Side-chain changes in a nanobody against a DUF1844 domain-containing protein

The starting design is a nanobody (VHH) modelled with all three CDR loops against a helical face of its target, a DUF1844 domain-containing protein from the FCB group.

Target sequence: MAEETLSNEQQTELLFMQLVMMFQGMAMQQLGKVMNPMTQKVERDLGQAKNFIDLLSMLEAKTKGNLTDNEEKLLQQSLFDLRMNYVDEMKKADSPEESSESAENAEPKAPADTEETTESETTEGEDSAS

Starting nanobody: QVQLVESGGGLVQAGGSLRLSCAASGSIFSILIMGWYRQAPGKQREVVATSNSRGYAKYADSVKGRFTISRDNDKNTVDLQMNNLKPEDTADYYCRALIEDRFGEWDFYWGQGTQVTVSS

In silico complex, binder last:
Amino acid sequence: MAEETLSNEQQTELLFMQLVMMFQGMAMQQLGKVMNPMTQKVERDLGQAKNFIDLLSMLEAKTKGNLTDNEEKLLQQSLFDLRMNYVDEMKKADSPEESSESAENAEPKAPADTEETTESETTEGEDSAS
Amino acid sequence: QVQLVESGGGLVQAGGSLRLSCAASGSIFSILIMGWYRQAPGKQREVVATSNSRGYAKYADSVKGRFTISRDNDKNTVDLQMNNLKPEDTADYYCRALIEDRFGEWDFYWGQGTQVTVSS
């Protein structure tokens, strides 16, 4: 082990769960729930959010019957939560004059944000979001 | 066209039970999520319970332990078993479904609602 090393099966499970968490994080960024660490901006693009959710849906379909209980639990929870968040965000877009901006569920705290480094003056791009 | 039809509402005394049922019909490719929402007079519509096709379910805190959601994927139905009903459960109950078509597009559907009245 390192007699404490994980078995091949445990390692594969961890890698699968890491993949699921990565796509969940990307979808949450595009739902406007998490800051993009590369741009240091909160971005929102519902089309891209749906694309990441659809990738997880494809993963669910291609792995049907081949997941451990832990893998299945994480995948189902991730898809459920992302789909519900997507629906909530889509409702805000359909009713912009009334969307209660305070109604988003559990937006995570800006995790790492000590400051607005996006203030470097040449990167005015935060206003041109679409 | 997709239609959601609720049934099972009515008048019940506090502490009693009711079972709501919702059936989806029409051109249905895949139902991702089905659930129950409720709206009491003068209040906003709120989620009660939702479930995906694989048995994962979520409940509002006010109904945990008293209500149980279940789906029958072959019949495209979702049921809500409501036990130990309280007067504050009085509301119109609505079925909602998130449905994916064969092109991967999502559509949301509501039922017309069924009234539940819980008397003291």

Numbering is sequential along each chain, with no antibody scheme applied. CDR1 rests on target Arg83 and Met84. CDR2 covers target Phe80 and nearby polar residues, while CDR3 reaches target Lys50, Ile53, Tyr86 and Val87. All structures and binding outcomes here are computer predictions rather than measurements.

1. The first round changes binder Leu32 to Phe and Trp106 to Ile. Leu32 rests on target Arg83, and Trp106 spans target Lys50, Ile53, Arg83 and Tyr86. The variant shows improved predicted binding and becomes the running best. Phe32 keeps Arg83, and Ile106 keeps Lys50 and Tyr86. The pose shifts, binder Leu98 gains target Arg83 and Met84, and binder Glu100 moves away from target Asp54. Better packing and less repulsion may explain the gain, but neither change can be credited alone.

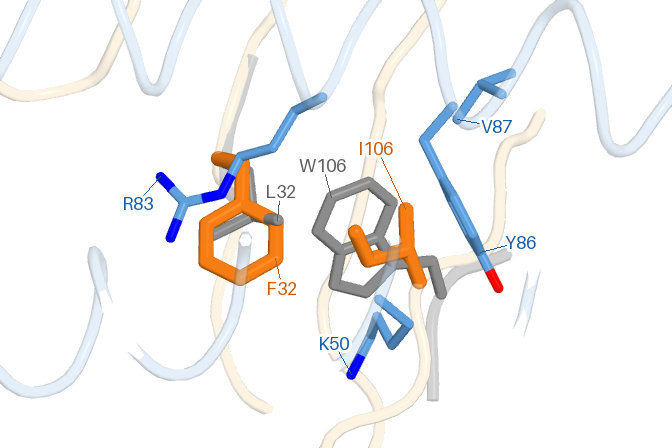
Trp106 to Ile and Leu32 to Phe, with old side chains gray, new ones orange, and target Lys50, Arg83, Tyr86 and Val87 blue. In every panel, a dashed line is a polar contact in that particular model; the text counts only contacts that most of the models share.

2. Next come Ser30 to Arg and Leu98 to Ile. Ser30 has no lasting contact, while Leu98 lies against target Arg83, Met84 and Val87. After these changes, the binder is predicted to bind tighter, and both carry forward. Arg30 finds no steady partner either, and Ile98 keeps Met84 and Val87 in a shifted pose. Isoleucine's shape may suit that hydrophobic patch, though the contacts offer no clear explanation.

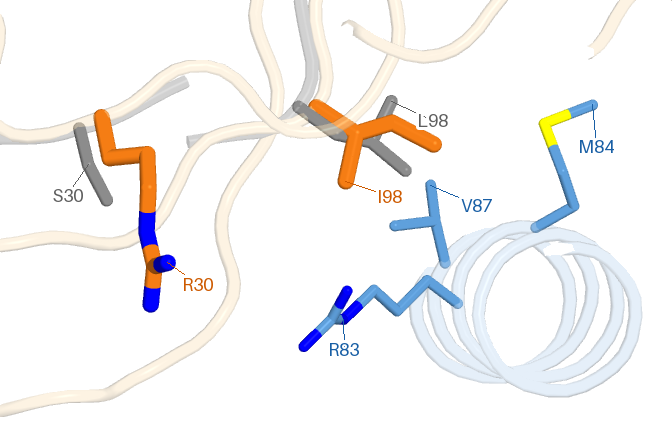
Leu98 to Ile and Ser30 to Arg, with target Arg83, Met84 and Val87.

3. Phe32 to Glu and Ile98 to Met replace the ring on target Arg83 and the branched side chain on target Met84 and Val87. If tested, this pair is expected to come out far behind the running best. No reliable pose emerges. Glutamate near arginine looks attractive on paper, but it may not repay the loss of aromatic packing, and methionine could also be responsible.

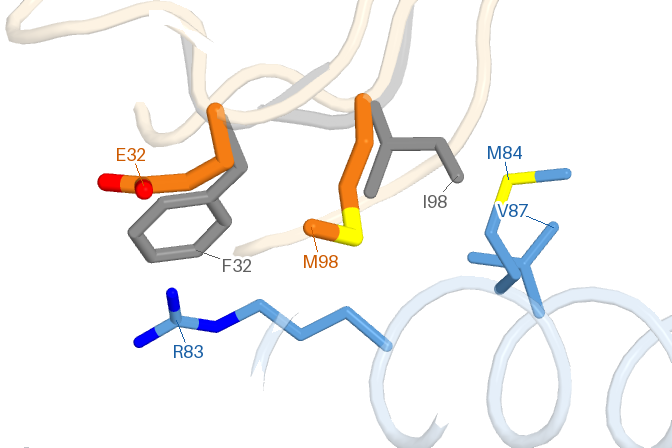
Ile98 to Met and Phe32 to Glu, laid onto the earlier pose beside target Arg83, Met84 and Val87.

4. This round pairs Ala57 to Thr with Lys58 to Arg. Ala57 has no steady partner, while Lys58 lies on target Phe80 and forms a salt bridge with target Asp81. When both are introduced, predicted binding improves, giving a new running best. The pose shifts, and Arg58 keeps both interactions while adding a hydrogen bond to target Gln77. Its broad guanidinium group plausibly helps by serving two polar partners, although Thr57, still without a steady contact, could contribute indirectly.

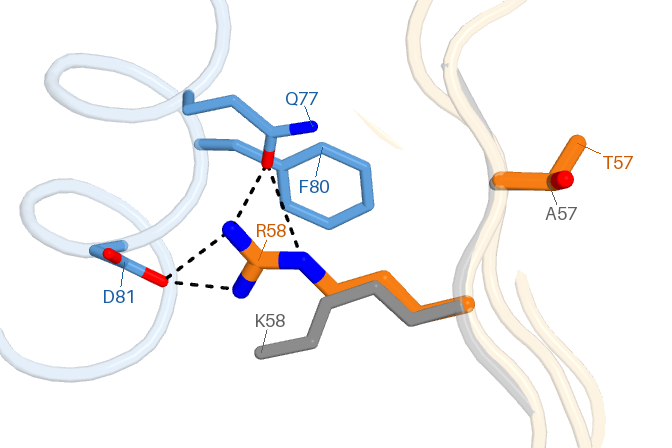
Lys58 to Arg and Ala57 to Thr, with target Gln77, Phe80 and Asp81.

5. Asn52 to Leu and Tyr56 to Arg both fall in CDR2. Asn52 hydrogen-bonds to target Gln76 and touches target Phe80, while Tyr56 lies across target Glu72, Lys73, Gln76 and Phe80. The variant's predicted grip loosens, so it is dropped. The nanobody sits differently, with Leu52 on target Leu15 and Gln18, and Arg56 just grazing Leu15. The original amide and ring probably help hold CDR2 over Phe80.

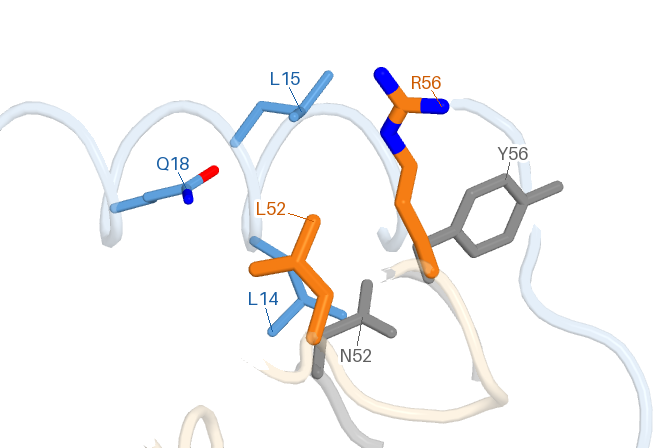
Tyr56 to Arg and Asn52 to Leu, with target Leu14, Leu15 and Gln18.

6. Here the changes are Thr57 to Phe and Ile106 to Met. Thr57 makes no stable contact, and Ile106 sits against target Lys50, Ile53 and Tyr86. The variant shows essentially unchanged predicted binding and is not kept. In a shifted pose, Phe57 brushes target Phe80, and Met106 adds target Arg83 and Val87. Touching more residues evidently need not mean a better fit.

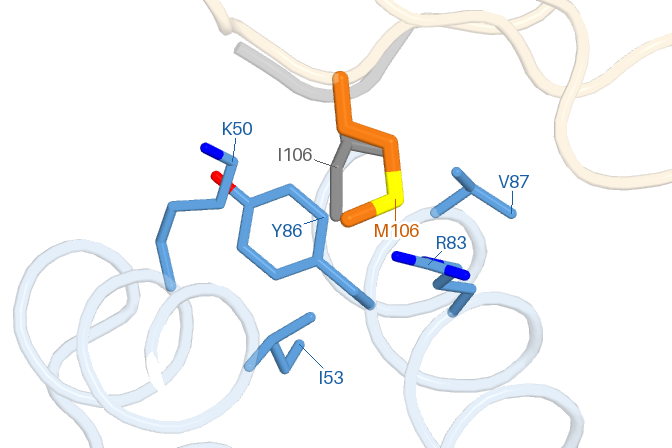
Ile106 to Met, with target Lys50, Ile53, Arg83, Tyr86 and Val87.

7. Ser51 to Thr comes with Ile106 to Ala. Ser51 only grazes target Phe80, whereas Ile106 meets target Lys50, Ile53 and Tyr86. After these changes, the binder is predicted to bind much more loosely, and the running best stands. The pose shifts, Thr51 still grazes Phe80, and Ala106 retains only Tyr86. A methyl group is probably too small to cover this patch.

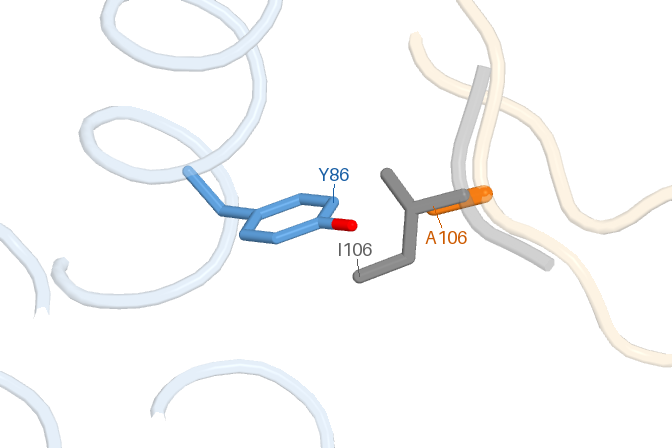
Ile106 to Ala, with target Tyr86.

8. The next pair is Asn52 to Trp and Arg58 to Ser. Both original residues touch target Phe80, with Asn52 also bonding to target Gln76, and Arg58 to target Gln77 and Asp81. In a test, the variant is expected to trail the running best by a wide margin. It has no dependable pose. Serine is probably too short to replace arginine's bonds, and tryptophan may crowd the helix, but the effects cannot be separated.

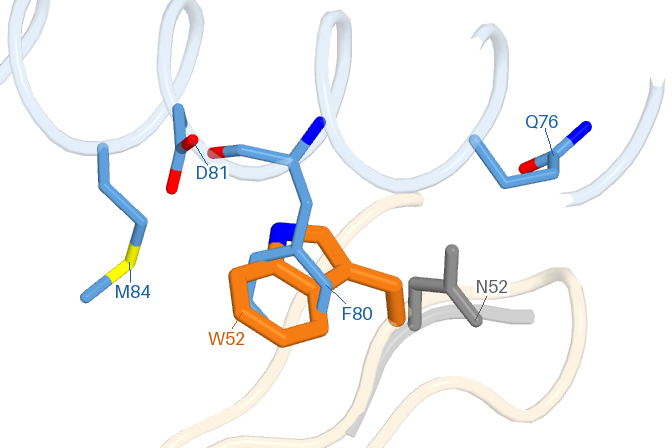
Asn52 to Trp, laid onto the earlier pose beside target Gln76, Phe80, Asp81 and Met84.

9. Arg58 to Ala is combined with Ile98 to Val. Arg58 engages target Gln77, Phe80 and Asp81, and Ile98 covers target Met84 and Val87. When these enter the running best, predicted binding is greatly weakened, so neither stays. The complex cannot be placed with confidence. Losing arginine's polar network is a likely cause, though the smaller valine may also leave a gap.

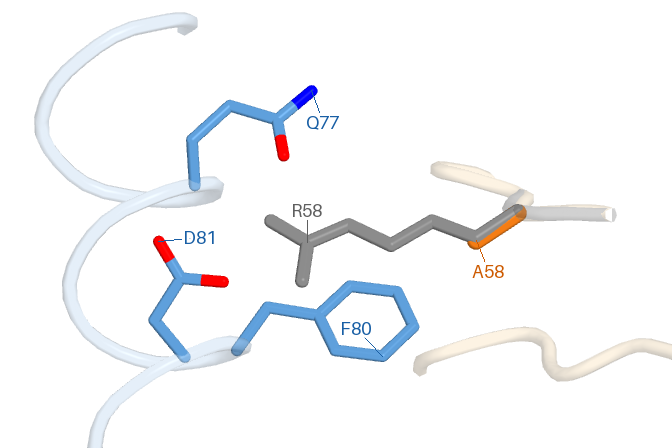
Arg58 to Ala, laid onto the earlier pose beside target Gln77, Phe80 and Asp81.

10. This round changes Arg54 to Lys and Arg96 to Thr. Arg54 forms a salt bridge with target Glu72 and leans on target Gln76, while Arg96 lightly contacts target Met84, Val87 and Asp88. The modelled grip loosens sharply, and the pair is discarded. With no trustworthy pose, the cause is uncertain. Either change could weaken attraction to the acidic residues along this helix.

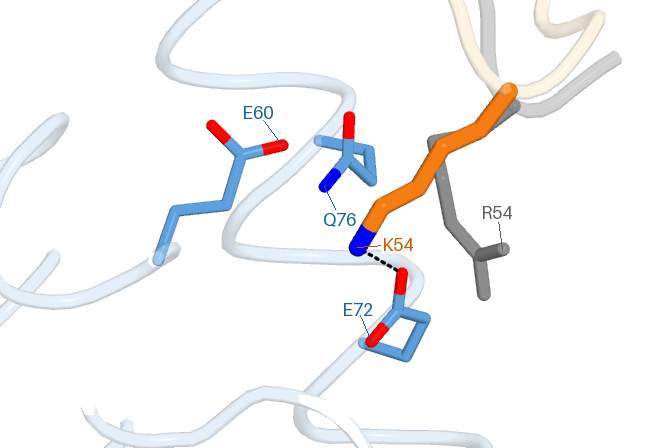
Arg54 to Lys, with target Glu60, Glu72 and Gln76.

11. Phe32 to Tyr and Ser51 to Thr alter the ring on target Arg83 and a marginal contact with target Phe80. The variant shows about the same predicted binding, leaving the running best in place. Both contacts persist, and a shift takes binder Arg30 away from the like-charged target Arg83, without apparent benefit. Either ring seems acceptable at position 32. Tolerance of Thr51 here also points to Ala106 as the main problem in round 7.

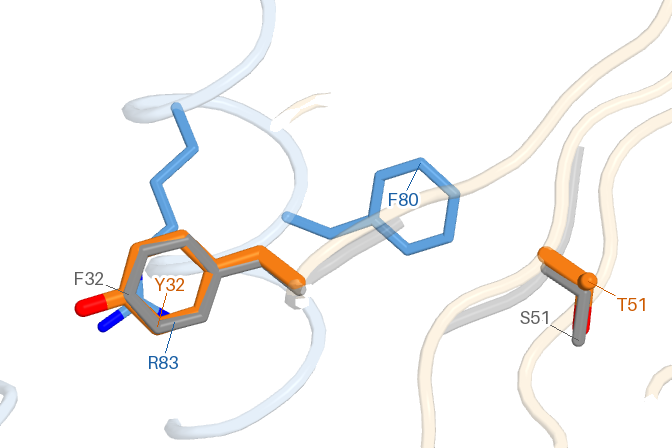
Phe32 to Tyr and Ser51 to Thr, with target Phe80 and Arg83.

12. Phe32 to Glu now accompanies Ile33 to Leu. Phe32 lies on target Arg83, and Ile33 on target Phe80 and Met84. If tested, this variant is predicted to fall far behind the running best. No convincing pose is found. Both variants carrying Glu32 fare badly, which suggests that this position needs nonpolar packing, although neither isolates the glutamate.

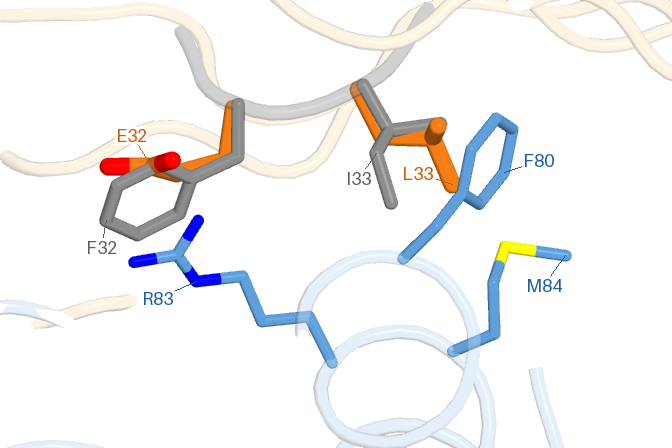
Ile33 to Leu and Phe32 to Glu, laid onto the earlier pose beside target Phe80, Arg83 and Met84.

13. Ser51 to Val is paired with Gly104 to Arg. Ser51 skims target Phe80, and Gly104 makes a backbone hydrogen bond to target Lys50. With both introduced, predicted binding is essentially unchanged, and neither carries forward. Despite a shifted pose, Val51 and Arg104 make the same contacts. A bond made through the backbone presumably depends little on the side chain.

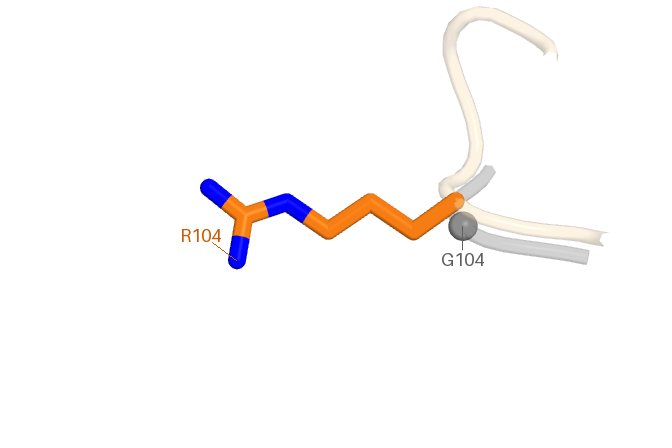
Gly104 to Arg, with no target residue close enough to be drawn.

14. The changes here are Ser51 to Lys and Arg54 to Lys. Ser51 sits at the edge of target Phe80, and Arg54 contacts target Glu72 and Gln76. The predicted grip neither tightens nor loosens, so the running best stays. In the shifted pose, Lys51 remains marginal, and Lys54 keeps Gln76 but loses the Glu72 salt bridge. That bridge seems dispensable, making Thr96 the stronger suspect in round 10.

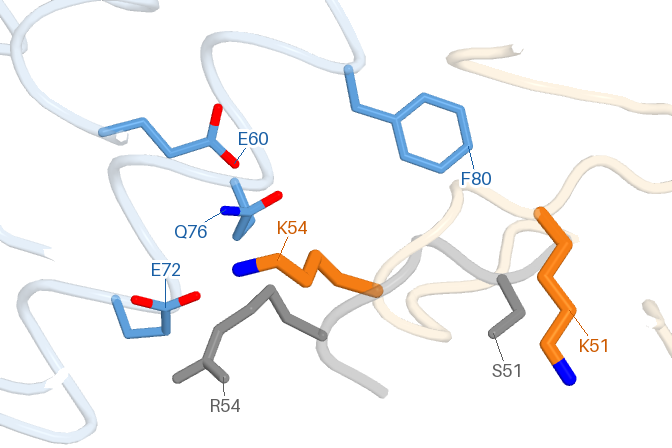
Arg54 to Lys and Ser51 to Lys, with target Glu60, Glu72, Gln76 and Phe80.

15. Arg96 to Lys comes with Ile106 to Leu. Arg96 brushes target Met84, Val87 and Asp88, and Ile106 rests on target Lys50, Ile53 and Tyr86. The variant shows predicted binding level with the running best and is not adopted. The pose shifts, Lys96 forms a salt bridge with Asp88, and Leu106 trades Ile53 for target Arg83. Preserving positive charge at one site and aliphatic bulk at the other may be sufficient.

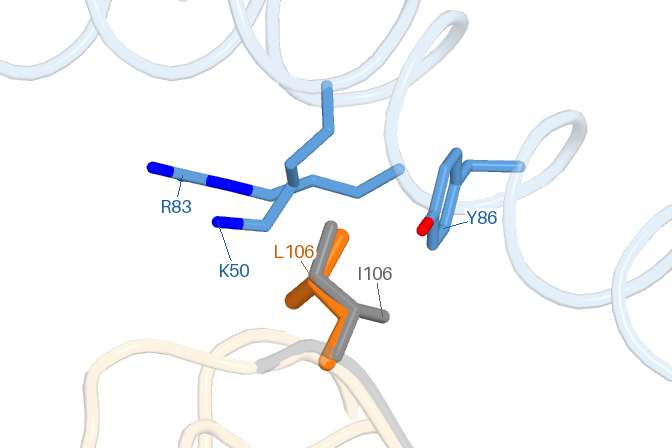
Ile106 to Leu, with target Lys50, Arg83 and Tyr86.

The best design overall comes from round 4 and is predicted to bind far better than the start, with a confidently modelled interface. It carries Ser30 to Arg, Leu32 to Phe, Ala57 to Thr, Lys58 to Arg, Leu98 to Ile and Trp106 to Ile.

Final nanobody: QVQLVESGGGLVQAGGSLRLSCAASGSIFRIFIMGWYRQAPGKQREVVATSNSRGYTRYADSVKGRFTISRDNDKNTVDLQMNNLKPEDTADYYCRAIIEDRFGEIDFYWGQGTQVTVSS

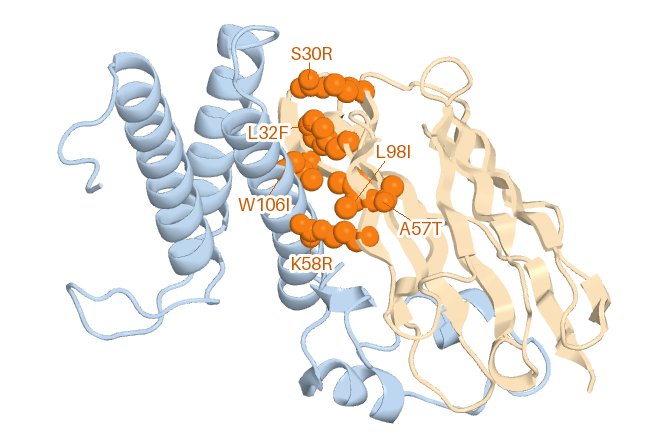
The whole final complex, with the target pale blue, the binder pale orange and side chains that differ from the start as orange spheres.

The predictions favor a binder that covers target Phe80, Met84 and Val87, here using Ile33, Thr50, Tyr56, Ile98 and Phe108. Around that patch, they favor binder Asn52 on target Gln76, binder Arg58 linking target Gln77 and Asp81, and an aromatic ring at binder position 32 against target Arg83. In CDR3, they favor a medium-sized hydrophobic residue at 106 (Ile, Leu or Met) and probably a positive charge at 96. Binder positions 51, 57 and 104 look permissive. Because every change comes paired, the warnings are inferences: avoid glutamate at 32, short side chains at 58 or 106, threonine at 96, and bulky hydrophobic replacements for Asn52.